User: The target is a bacterial outer membrane protein beta-barrel domain-containing protein: MKKYFPTLSLAALLLAAAAPVYAQSTPFNMTASAGPTQVSYGGQSATGYQWQVRGSYRLTPLSSVNLGYGETHADLKDKEGEKHAYKAYTVPLTMTLRHRMQIGDVYLRAGGQYYNRTYKDIESDGFGLTGAVGVNLNNMDGSNFSLEIGYSTQGSADSTSITIGAGIGF

The starting design is a 69-residue minibinder: IKKLISDLIKEVLPPVVKDFRKYIREKEEEAKNADGERREKLEKEVKMFKAFLRFRIASTKVVLKALNN

How does it sit?

Reply: All structures and outcomes here are computed predictions, with nothing measured in an assay. The binder lays two helices across the target's largely hydrophobic strands. The first runs from target Y151 and D158, past V133 and L108, to the loop at P61 and L62. The second returns over target M95 and L129.

User: Binder V12, in the first helix, rests against target V106, L108 and V133. What does V12→P do?

Reply: It is predicted to destabilize the complex, so the start remains the incumbent, the best design so far. No reliable pose emerges. Proline lacks a backbone amide hydrogen and probably disrupts the helix.

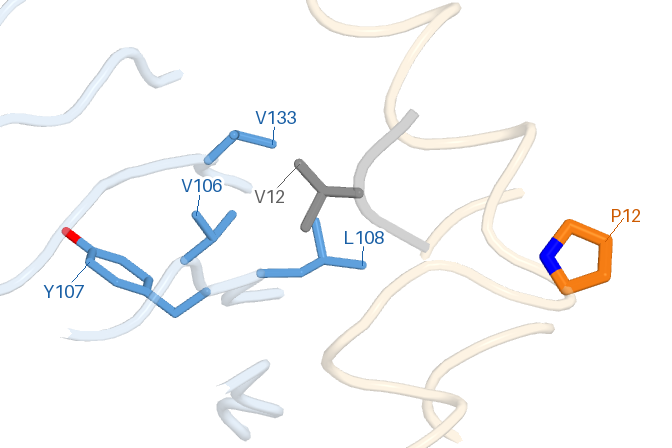
V12→P overlaid on the earlier pose, with the old side chain gray, the new one orange, and target V106, L108 and V133 blue. Only one of the repeated predictions is pictured each time, with dashes for its possible hydrogen bonds; the description keeps to bonds found in a majority of the models.

User: In the second helix, binder M48 has no steady partner and F49 touches target T60. What about M48→A + F49→D?

Reply: This candidate is predicted to stabilize the complex greatly and becomes the incumbent. A48 still lacks a steady partner and D49 only grazes target T60, but binder L4, F52 and A66 gain contacts with target I149, L97 and Y151, respectively. The helices may settle better, though neither substitution can be credited alone.

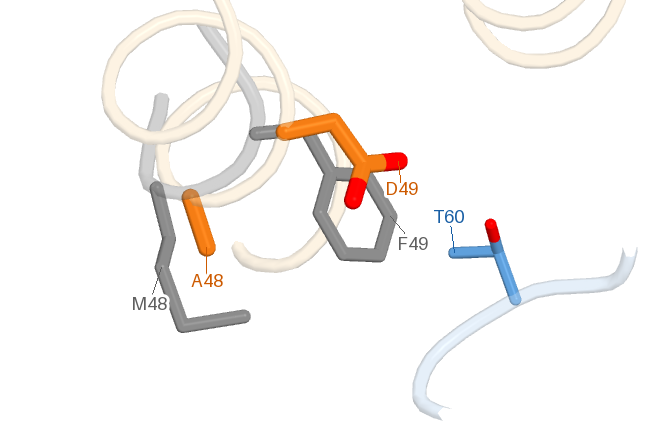
M48→A + F49→D beside target T60.

User: Binder K2 touches target Y151 and T160 and forms a salt bridge with D158. How does K2→I fare?

Reply: The prediction is a less stable complex. Isoleucine only brushes target T160, and the contacts just gained by binder L4 and A66 disappear. Losing the charge pair is a likely cause.

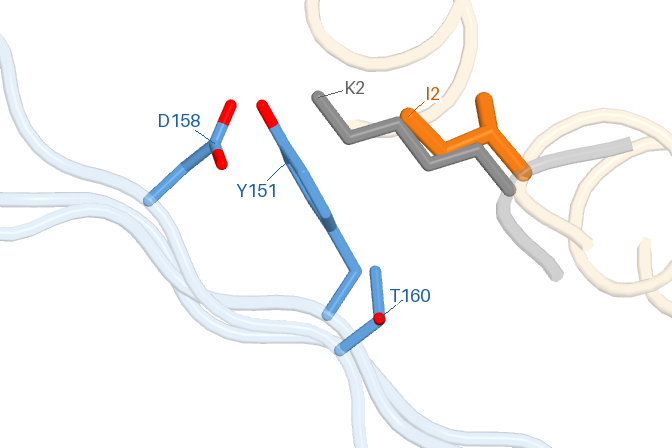
K2→I with target Y151, D158 and T160.

User: Binder I1, at the chain's tip, contacts target T160. And I1→M?

Reply: It is predicted to stabilize the complex and is carried forward. Methionine reaches target S161 and I162 as well as T160, although binder L4 leaves target I149. The longer, flexible side chain probably follows the strand better.

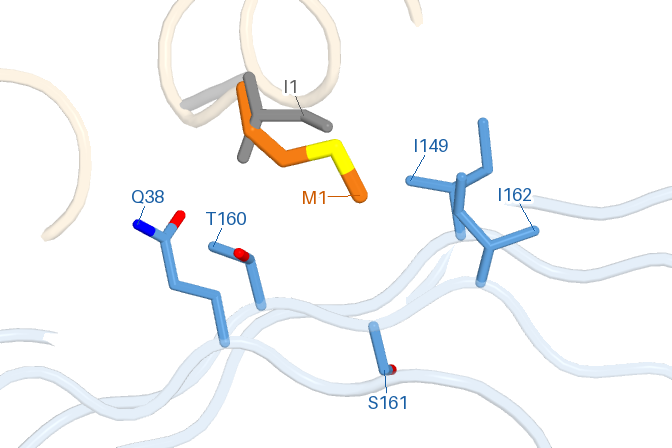
I1→M near target T160, S161 and I162.

User: Binder F20 lies against target L62, S63 and L97. What happens with F20→N?

Reply: A large destabilization is predicted. Asparagine keeps target L62 and hydrogen-bonds to the R98 backbone, but loses L97, and contacts on the binder's second helix rearrange. A small polar group seems a poor replacement for a ring between leucines.

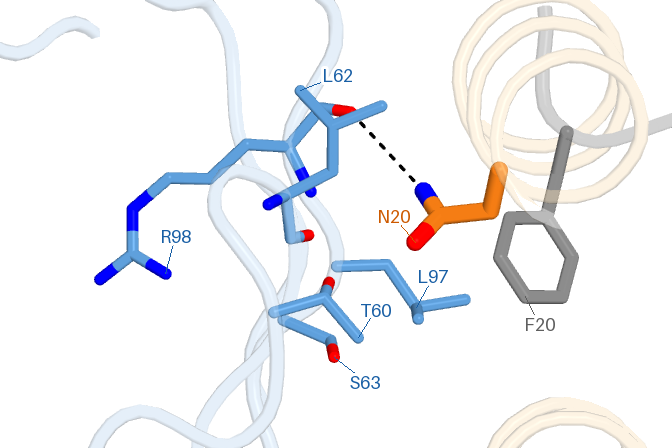
F20→N among target L62, S63, L97 and R98.

User: Binder L53 grazes target L97, and binder L67 meets target Y151. What about L53→F + L67→Y?

Reply: Together they are predicted to destabilize the complex severely. The candidate has no dependable pose, so contacts cannot explain the result. Either larger ring might crowd the interface.

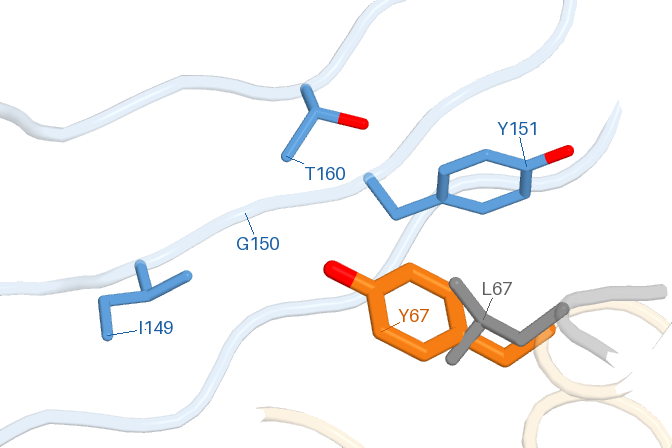
L67→Y, one of the pair, near target I149, G150 and Y151.

User: Suppose binder F20, against target L62, S63 and L97, stays hydrophobic through F20→L?

Reply: That is also predicted to destabilize the complex greatly. Leucine only skims target T60, L62 and L97, while binder V12 and V16 lose target L108. Hydrophobicity alone appears insufficient without the ring's reach and flat face.

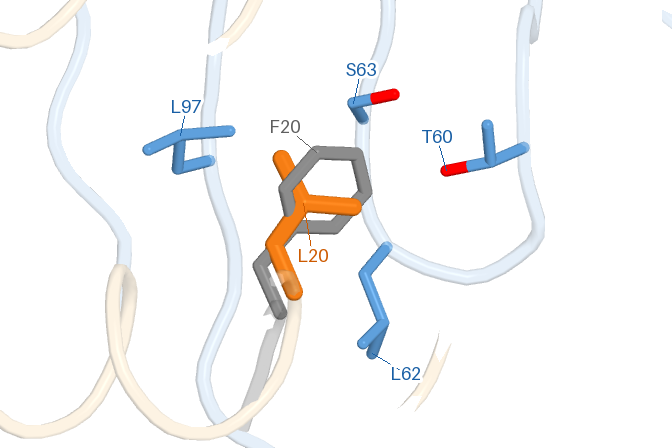
F20→L with target T60, L62 and L97.

User: Binder L8 touches target V133. What does L8→F give?

Reply: Predicted stability is about the same, so the incumbent keeps L8. The ring retains target V133 and adds I149, while binder V16 loses target L108. Gain and loss may cancel.

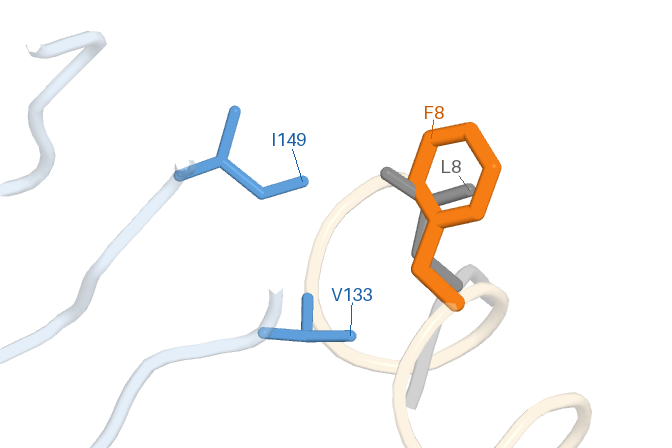
L8→F beside target V133 and I149.

User: Binder F20 covers target L62, S63 and L97, and binder Y23 covers target T60 and P61. How about F20→V + Y23→I?

Reply: The pair is predicted to destabilize the complex sharply, and no trustworthy pose results. Removing both rings probably strips the packing around the target's loop. That fits the other F20 variants, but leaves Y23's share unknown.

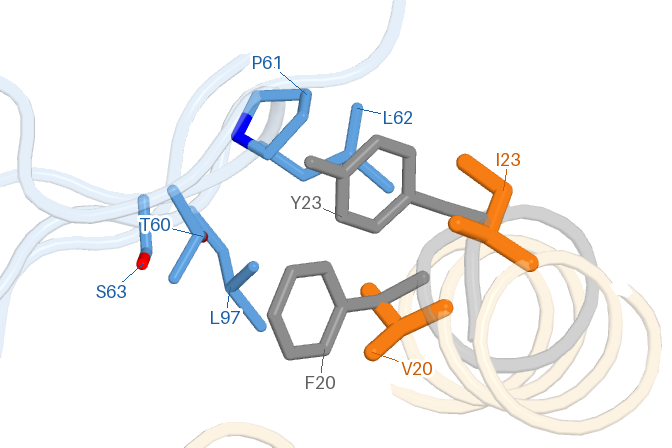
F20→V + Y23→I near target T60, P61, L62 and L97.

User: Binder A66 sits against target Y151. And A66→G?

Reply: Little changes in predicted stability, and A66 stays. Glycine's backbone hydrogen-bonds to target Y151, perhaps offsetting the lost methyl group.

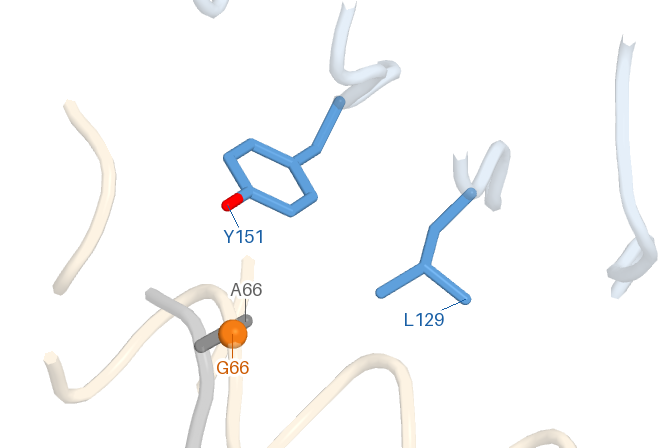
A66→G with target L129 and Y151.

User: Binder K2 now touches target Y151 and pairs with D158. What follows from K2→F?

Reply: It is predicted to destabilize the complex strongly. The ring contacts target Y151 and T160 but cannot form the salt bridge. Both hydrophobic replacements fare poorly, suggesting that the positive charge matters.

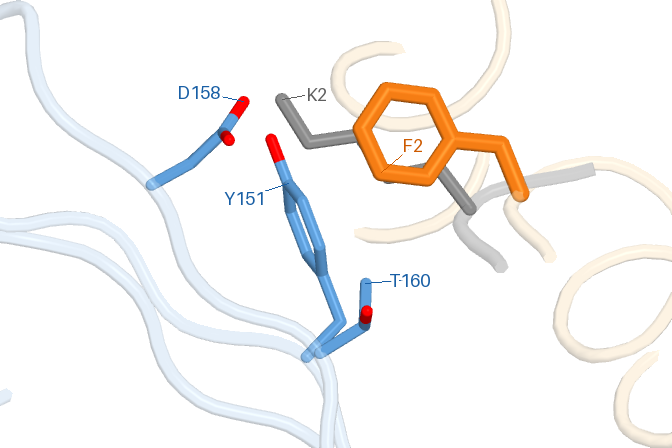
K2→F beside target Y151, D158 and T160.

User: Binder V63 lies over target G131, and binder A66 against target Y151. What about V63→L + A66→L?

Reply: The complex is predicted to be about as stable, so neither is kept. Both contacts persist, and L66 picks up target L129 as binder V62 loses it. The added bulk seems merely to redistribute the packing.

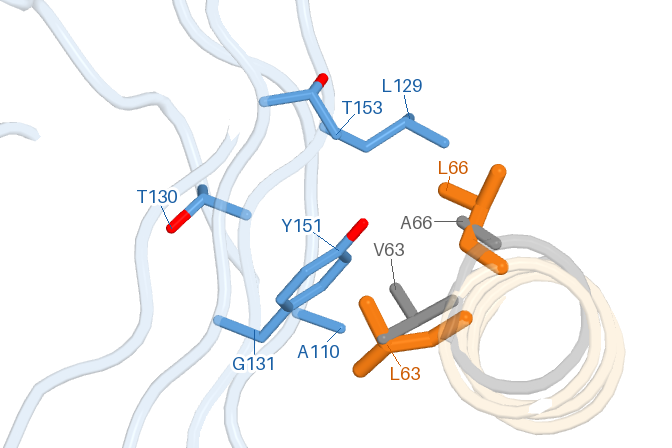
V63→L + A66→L with target L129, G131 and Y151.

User: Binder V16 contacts target L97, R98, H99 and L108, while binder D49 grazes target T60. How does V16→E + D49→Y do?

Reply: This candidate is predicted to destabilize the complex greatly. E16 keeps target L97 through H99, adds Y107 and hydrogen-bonds to the L108 backbone, while Y49 leans on target T60. Burying a carboxylate may be costly, as may restoring a ring at binder position 49, but the effects cannot be separated.

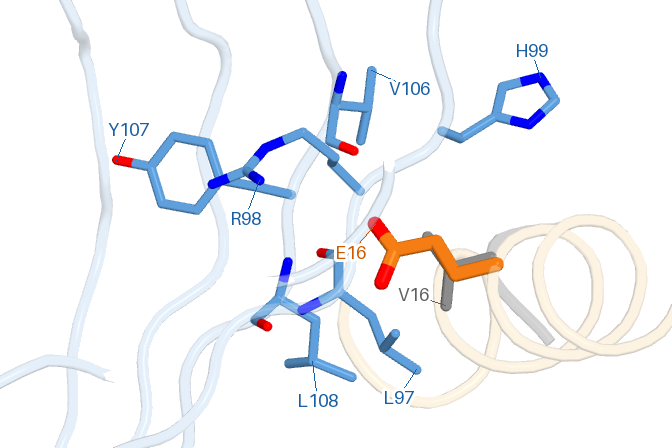
V16→E, one of the pair, among target L97, H99, Y107 and L108.

User: Binder F52 spans target L59, S63, M95 and L97. What does F52→I do?

Reply: A much less stable complex is predicted. Isoleucine keeps only target M95 and adds Y22, and binder F20 loses target S63. The shorter, branched side chain probably cannot bridge the strands as the ring does.

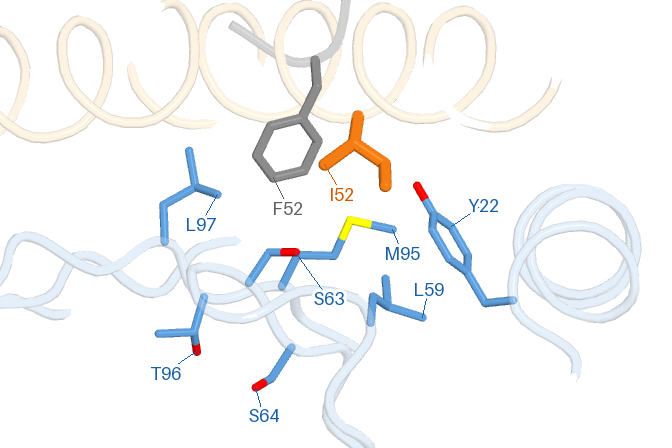
F52→I with target Y22, L59, S63, M95 and L97.

User: Binder R56 touches target M95 and L97 and hydrogen-bonds to the backbones of M95 and L108. And R56→F?

Reply: It is predicted to stabilize the complex and joins the incumbent. The hydrogen bonds go, but the ring lies against target M95, T96, L97 and L108. Binder V12 and V16 give up target L108, while binder L4 and L8 gain target I149. This greasy patch likely suits a ring better than a partly buried charge.

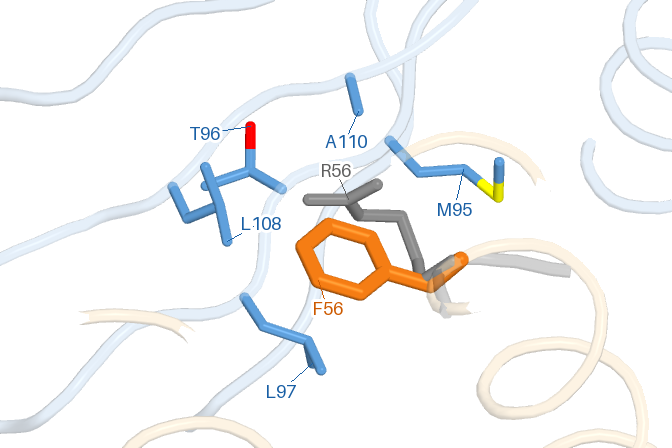
R56→F, the earlier binder overlaid on the candidate's pose, with target M95, T96, L97 and L108.

User: Binder V12 now touches target V106 and V133. What about V12→M?

Reply: Predicted stability holds roughly level, and V12 stays. Methionine keeps only target V106. Its tolerance suggests that proline's problem lies in the backbone.

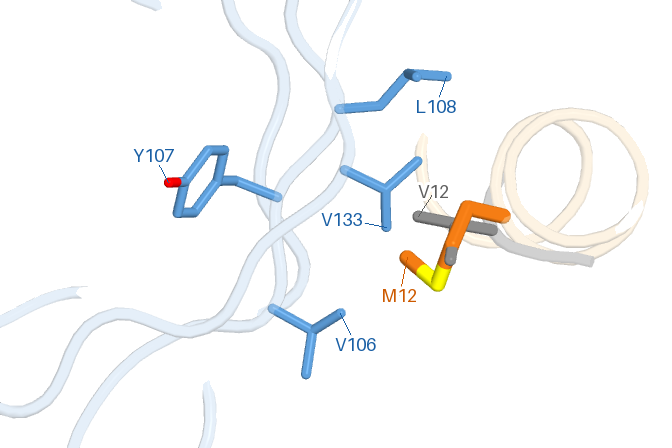
V12→M near target V106 and V133.

User: Binder L53 only brushes target L97. How does L53→S fare?

Reply: No appreciable change in stability is predicted, so the incumbent stands. Serine has no steady target contact, implying that the leucine adds little to the interface.

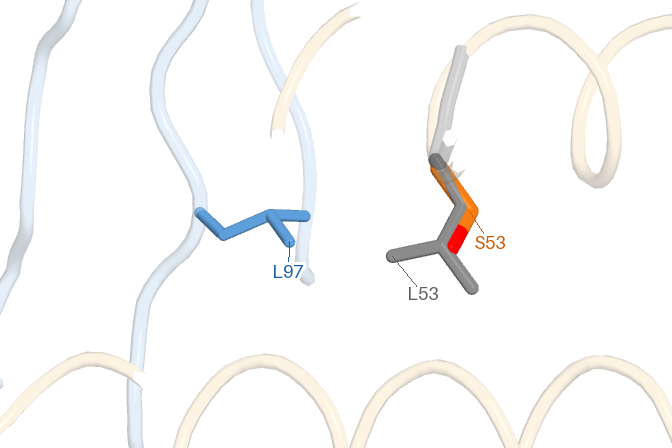
L53→S beside target L97.

User: Binder F55 contacts target L10 and M95, and binder L53 still skims target L97. What does L53→V + F55→I give?

Reply: The pair is predicted to leave stability essentially unchanged and is not kept. V53 grazes target L97, and I55 retains target M95 but loses L10. Binder Y23, S59 and V63 also shed contacts, which may all be peripheral.

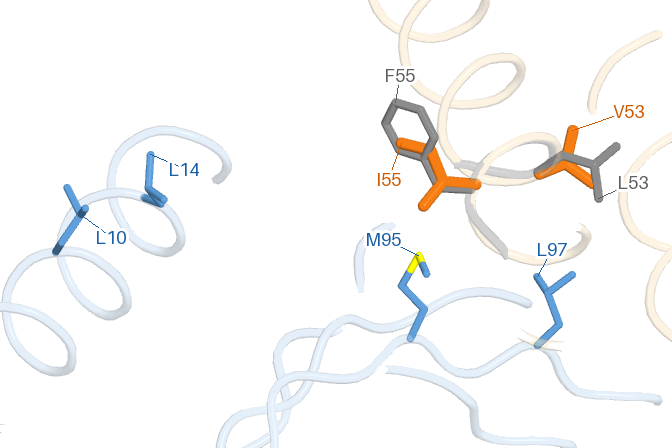
L53→V + F55→I with target L10, M95 and L97.

User: Which design comes out best overall?

Reply: The one carrying I1→M + M48→A + F49→D + R56→F, which together are predicted to stabilize the complex greatly relative to the start. In its confidently modelled interface, binder A48 rests against target Y22, and binder D49 hydrogen-bonds to that same tyrosine.

Its sequence is: MKKLISDLIKEVLPPVVKDFRKYIREKEEEAKNADGERREKLEKEVKADKAFLRFFIASTKVVLKALNN

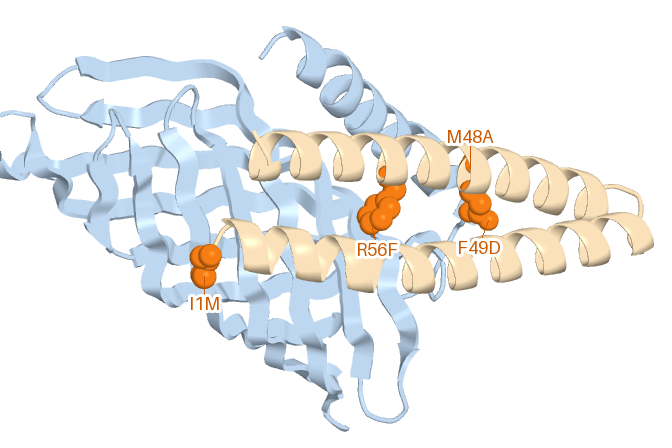
The whole final complex, with the target pale blue, the binder pale orange, and side chains differing from the start as orange spheres.

User: What does this target want from a binder?

Reply: The predictions favor phenylalanines at binder positions 20, 52 and 56, clustered around target L97 and its hydrophobic neighbors. They also favor lysine at position 2, opposite target D158, and methionine at position 1, reaching toward target I162. Alanine at 48 and aspartate at 49 are favored as a pair. Binder positions 8, 12, 53, 55, 63 and 66 tolerate some variation without gain.

They argue against smaller side chains at 20 or 52, hydrophobic ones at 2, and proline at 12. The combinations V16→E + D49→Y and L53→F + L67→Y are also disfavored. On the central hydrophobic patch, the predictions favor broad aromatic packing over added hydrogen bonds.